# Side-chain substitutions in a minibinder for a piroplasm elongation factor

The starting design was a 65-residue helical minibinder that laid its first and third helices against several strands and a loop of its target, an elongation factor from Piroplasmida. None of these binders was made or assayed, and all structures and binding effects were computed.

Target sequence, possibly a single domain: MFGRGHTLILRRLFASVSASSLKQGTIFLHQGKYCEVVSSRQMKQGRGSSSIQVEYLDLSNRKMFTQNYAVGSKVEKVDLEKKSGLVQYVDEESKNLVVSDHNFEDKVVDLELVGPGYELLTSGDEIQLFYHEESVVKVGLPNHILSKIKY

Starting binder sequence: QEYEEFKEEQRRLFRRFEEIRRRRGGEEETEEIERELERIYEKYGGPHREAYFSLFRRFIEEARQ

On helix 1, binder residues Tyr3 and Lys7 hydrogen-bonded to target Gln88, while Lys7, Arg11 and Arg15 formed salt bridges with the target's acidic patch, Glu105 and Asp106. Binder side chains from both helices surrounded target Phe104. On helix 3, binder Tyr52 and Leu55 also rested against target Leu86, and binder Arg58 paired with target Glu126.

## 1. Y52S

The Y52S variant of the binder was predicted to lose affinity. Binder Tyr52 had lain against target Leu86 and Phe104 and hydrogen-bonded to the backbone of target Val87. With serine, the binder could not be placed reliably, probably because so short a side chain could not cover that hydrophobic surface. The starting design was kept.

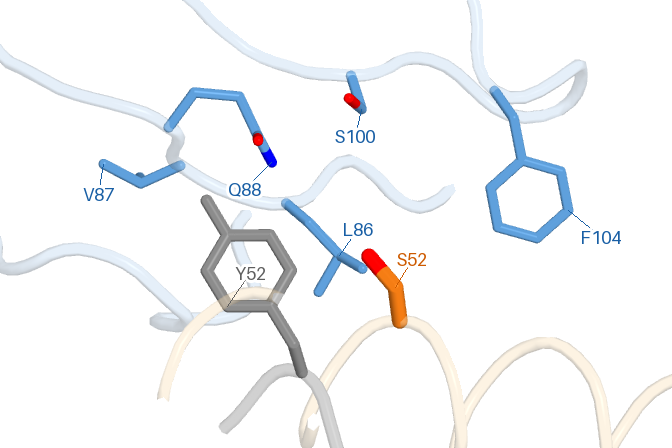
Y52S beside target Leu86, Val87 and Phe104, with the old side chain in gray, the new one in orange and target residues in blue. Dashes in these pictures mark polar contacts in a single prediction; the description keeps to bonds found in a majority of the models.

## 2. R58Y

Engineered into the starting design, the R58Y substitution greatly loosened predicted binding. Binder Arg58 had formed a salt bridge with target Glu126, and the variant had no dependable binding position. Tyrosine can donate a hydrogen bond but has no positive charge to offer a carboxylate, which may explain the loss. Arginine was retained.

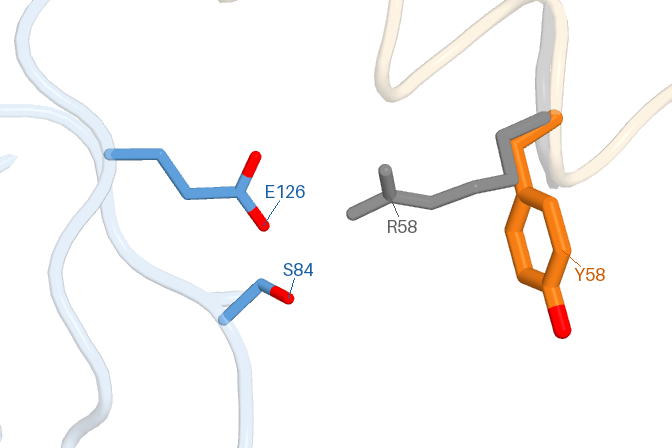
R58Y near target Ser84 and Glu126, with the variant laid onto the earlier design's pose.

## 3. R11M

Following R11M, the binder was predicted to bind much more weakly. Binder Arg11 had bridged to target Glu105 and Asp106 while leaning on target Phe104 and hydrogen-bonding to its backbone. The variant gave no convincing complex. Methionine can mimic arginine's hydrocarbon stem, so the missing charged, hydrogen-bonding tip was the likely cause. The substitution was dropped.

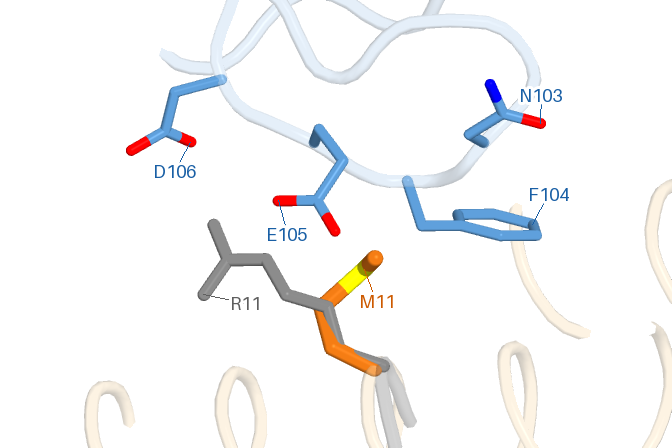
R11M near target Phe104, Glu105 and Asp106, with the variant superimposed on the earlier pose.

## 4. Y3F

The Y3F variant gained a great deal of predicted affinity. Removing the hydroxyl from binder Tyr3 exchanged a hydrogen bond to target Gln88 for packing against the same residue. Elsewhere, binder Tyr52 gave up its bond to the backbone of target Val87 and instead touched and hydrogen-bonded to target Ser100. Either the ring packing or this rearrangement could have supplied the gain. This became the best design so far.

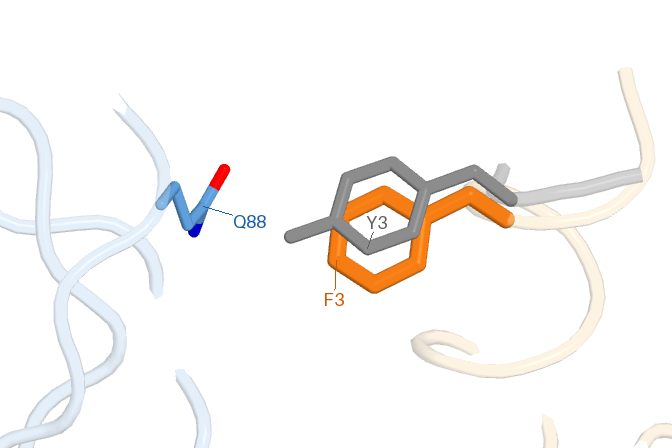
Y3F beside target Gln88.

## 5. R58F

Introduced into the best design so far, R58F sharply loosened modelled binding. In the Y3F design, binder Arg58 had hydrogen-bonded to target Ser84 as well as pairing with target Glu126. Phenylalanine can do neither, which probably explains why no reliable arrangement with the target emerged. Arg58 stayed.

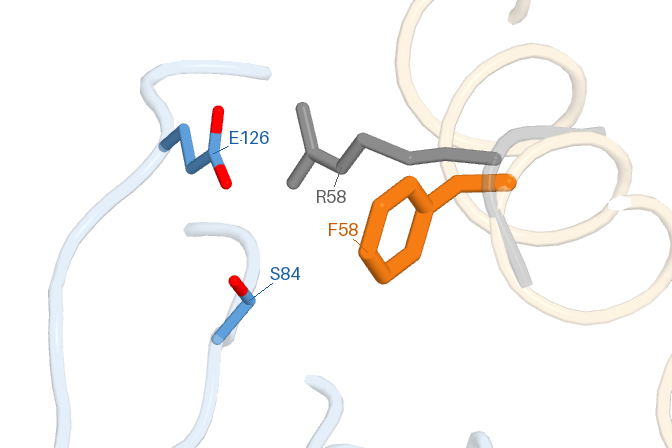
R58F beside target Ser84 and Glu126.

## 6. Y52Q

Following Y52Q, the binder was expected to bind far more weakly. Binder Gln52 kept the hydrogen bond to target Ser100 and the contact with Leu86, but lacked tyrosine's packing against Ser100 and Phe104. Binder Ala51 also lost touch with target Leu86, and binder Leu55 with target Ser84. As with serine, the result suggested that a polar group could not stand in for the aromatic ring. Tyrosine was kept.

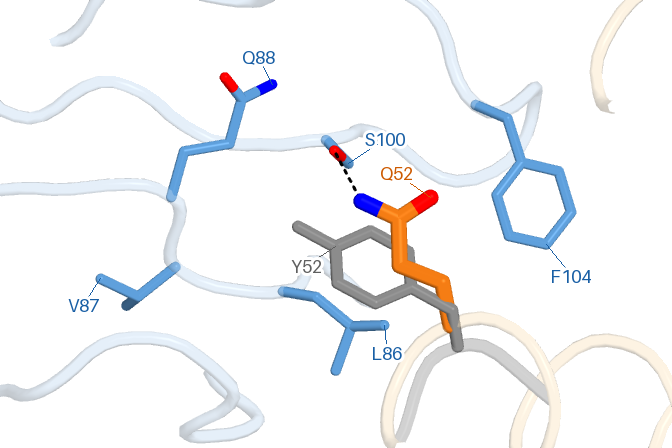
Y52Q among target Leu86, Ser100 and Phe104.

## 7. R58H

The R58H variant suffered a large loss of predicted affinity. Where binder Arg58 had engaged target Ser84 and Glu126, histidine left the binder's placement uncertain. Histidine is shorter and mostly uncharged at neutral pH, so, like tyrosine and phenylalanine, it apparently lacked the flexible reach and charge that suited this site. It was not carried forward.

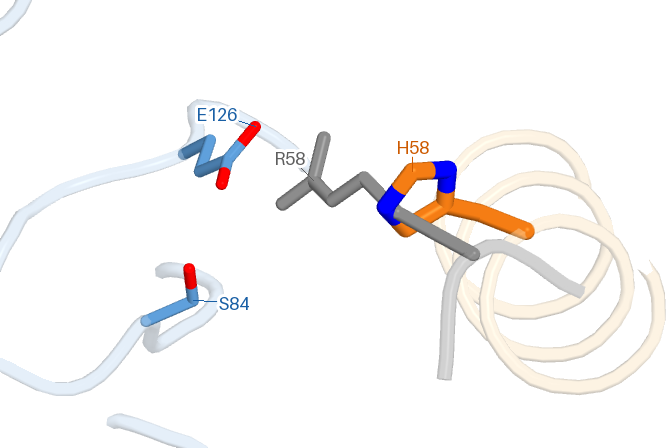
R58H beside target Ser84 and Glu126.

## 8. Q10M

Engineered into the best design so far, the Q10M substitution tightened predicted binding. Binder Gln10, on helix 1, had rested against target Phe104, and Met10 did the same. The partner was unchanged, but a thioether is easier to strip of water than an amide and plausibly made a better neighbor for the aromatic ring. The design carrying Y3F and Q10M became the best so far.

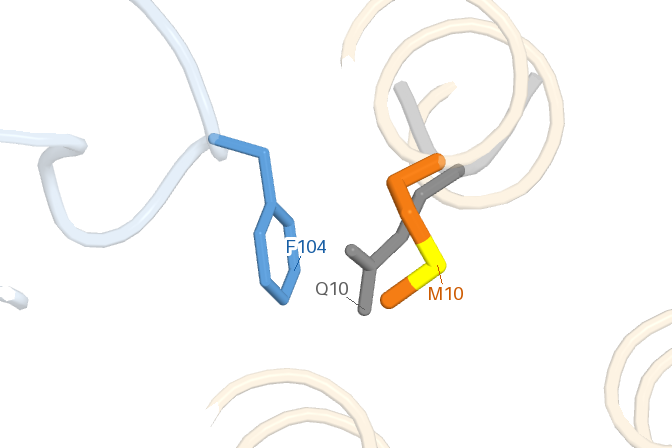
Q10M beside target Phe104.

## 9. R22E

Following R22E, the binder was predicted to bind about as strongly as before. Neither arginine nor glutamate at this helix 1 position made a persistent contact with the target, which probably explains why even a charge reversal mattered little. With no clear gain, binder Arg22 was retained.

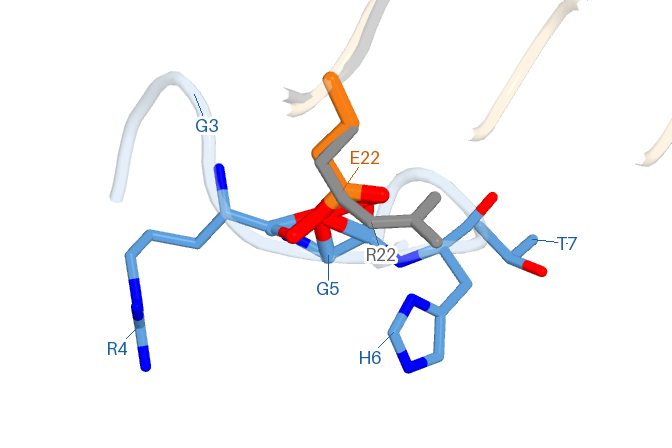
R22E with target residues Gly3 to Thr7, the old binder being laid onto the new pose.

## 10. F56Y

The F56Y variant lost much of its computed affinity. Binder Phe56, on helix 3, had sat against target Phe104, and with tyrosine no trustworthy complex was obtained. The added hydroxyl may have crowded its neighbors or been buried without a hydrogen-bond partner. Phenylalanine stayed.

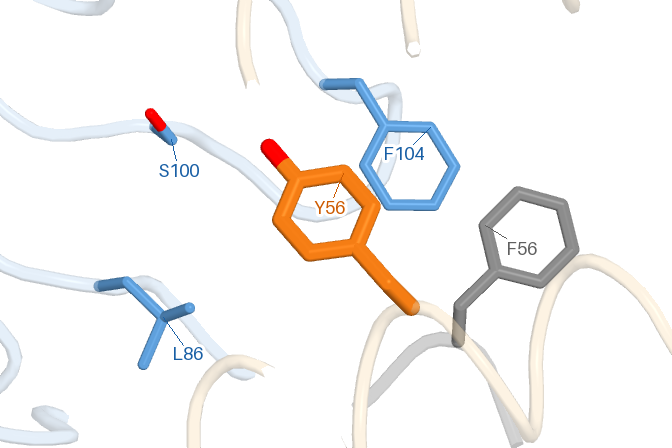
F56Y near target Leu86, Ser100 and Phe104.

## 11. R15I

Built into the best design so far, R15I loosened predicted binding. Binder Arg15 had formed a salt bridge with target Glu105, whereas isoleucine made no lasting contact. One helical turn away, binder Arg11 also lost its packing and backbone hydrogen bond with target Phe104, along with its salt bridge to target Asp106. Arg15 thus seemed to help hold its neighbor in position, and it was kept.

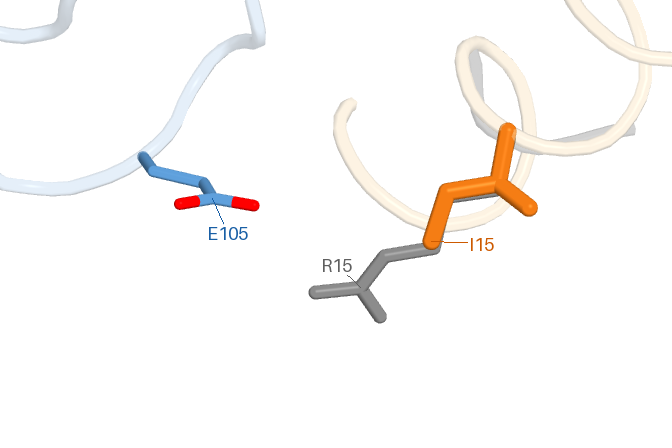
R15I beside target Glu105.

## 12. I33V

Following I33V, modelled binding was about as strong as before. Binder Ile33 lay on helix 2, and neither it nor valine consistently touched the target. Trimming a methylene group away from the interface appeared harmless but brought no advantage, so the best design was unchanged.

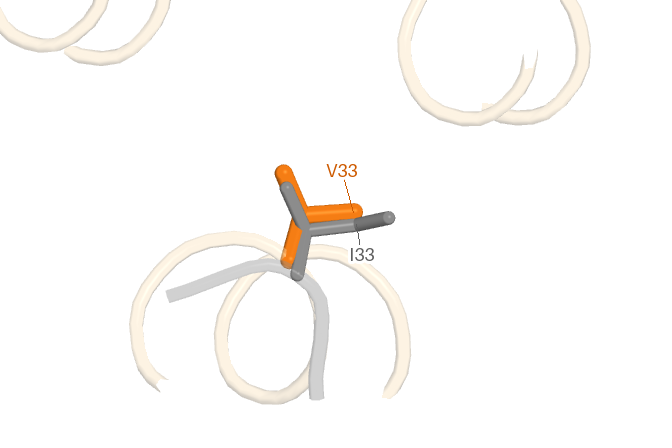
I33V, with no target residue close enough to be drawn.

## 13. F3S

The F3S variant showed a steep fall in predicted affinity. Binder Phe3 had lain against target Gln88, and with serine the binder had no well-defined position. Although serine restored a hydroxyl, it had neither the reach of the original tyrosine nor the flat surface of phenylalanine, suggesting that the ring mattered here. Phe3 was retained.

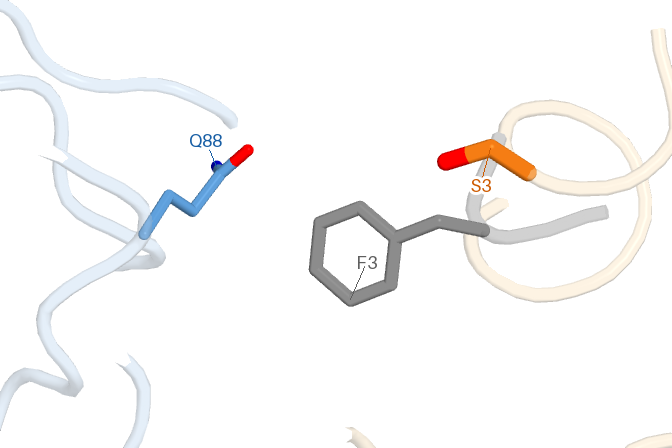
F3S beside target Gln88.

## 14. E18Q

Engineered into the best design so far, the E18Q substitution roughly preserved predicted binding. Binder Glu18, on helix 1, had no regular partner on the target, while Gln18 hydrogen-bonded to Asn103 in the target's loop. A surface hydrogen bond often just replaces one made to water, which may be why this one brought no clear benefit. The substitution was not adopted.

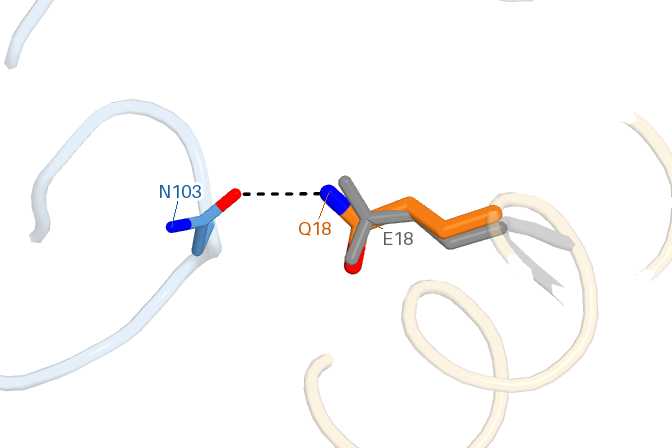
E18Q beside target Asn103.

## 15. K7M

Following K7M, the binder was computed to bind far more weakly. Binder Lys7 had run alongside target Gln88, hydrogen-bonded to it and formed a salt bridge with target Asp106. Methionine touched target Phe104 instead. Binder Tyr52 also lost its contacts with target Ser100, and binder Leu55 its contact with target Ser84. The new nonpolar contact apparently could not compensate for the lost network, and lysine stayed.

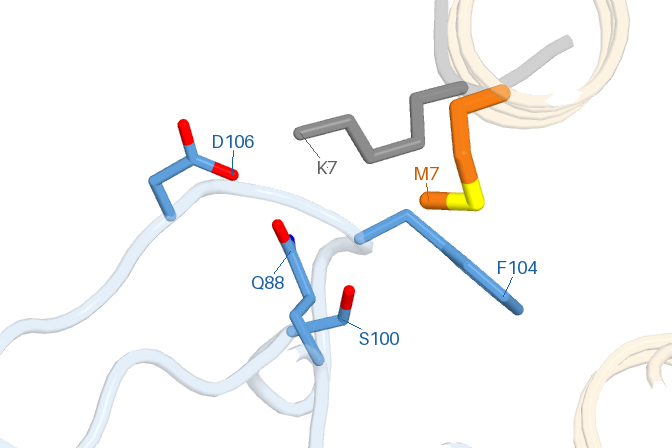
K7M among target Gln88, Ser100, Phe104 and Asp106.

## 16. F14A

The F14A variant was predicted to lose a great deal of affinity. Binder Phe14, on helix 1, had covered target Asn103 and Phe104, and with alanine the complex could not be modelled reliably. Lost contact with this part of the target may have contributed, but without a dependable structure the cause remained uncertain. Phe14 was kept.

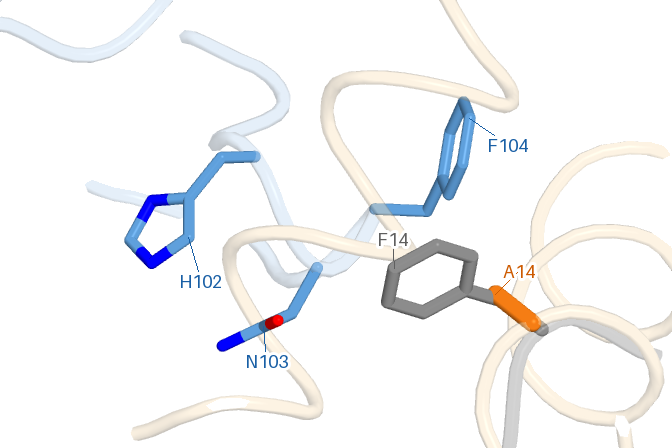
F14A near target His102, Asn103 and Phe104, with the variant superimposed on the earlier pose.

## 17. F14S

Introduced into the best design so far, F14S left predicted binding about the same. Binder Ser14 still touched target Phe104 but no longer met Asn103, and binder Leu55 lost its contact with target Phe104. These contacts did not explain why serine was tolerated when alanine was not, although the result showed that a large ring was not essential here. The substitution was not carried forward.

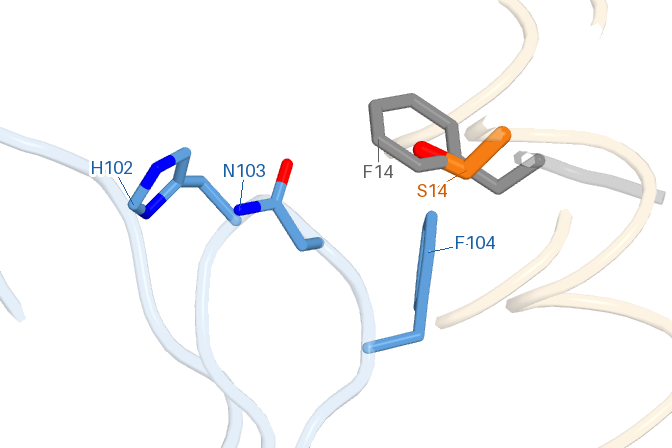
F14S near target His102, Asn103 and Phe104.

## The final design and what the target favors

The best design overall combined Y3F and Q10M. It had a confidently modelled interface and was predicted to bind far better than the starting design.

Final binder sequence: QEFEEFKEEMRRLFRRFEEIRRRRGGEEETEEIERELERIYEKYGGPHREAYFSLFRRFIEEARQ

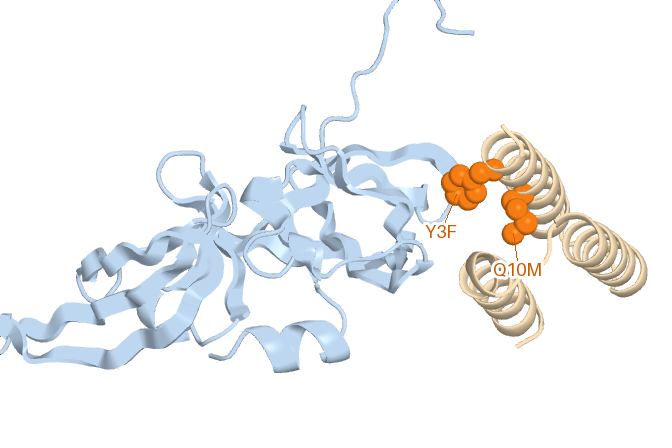
The final complex, with the target in pale blue, the binder in pale orange and the substituted side chains, Phe3 and Met10, as orange spheres.

The predictions favored a largely nonpolar enclosure for target Phe104 and Leu86. On the binder, this meant methionine over glutamine at position 10, phenylalanine over tyrosine at 56, and tyrosine at 52, where the ring provided packing and the hydroxyl reached target Ser100. Binder Ala51, Leu55 and Phe59 completed this surface but were never varied. Against target Gln88, binder position 3 did best with phenylalanine. Position 14 accepted phenylalanine or serine but not alanine, so no simple size rule applied.

Around this core, the predictions favored long, positively charged binder side chains: Lys7, Arg11 and Arg15 facing target Glu105 and Asp106, and Arg58 facing target Glu126. Substitutions at binder positions 18, 22 and 33 made little difference. The changes to avoid, on this computed evidence, were replacing those basic residues with neutral ones, removing the rings at positions 3 and 52, and adding a hydroxyl to the ring at position 56.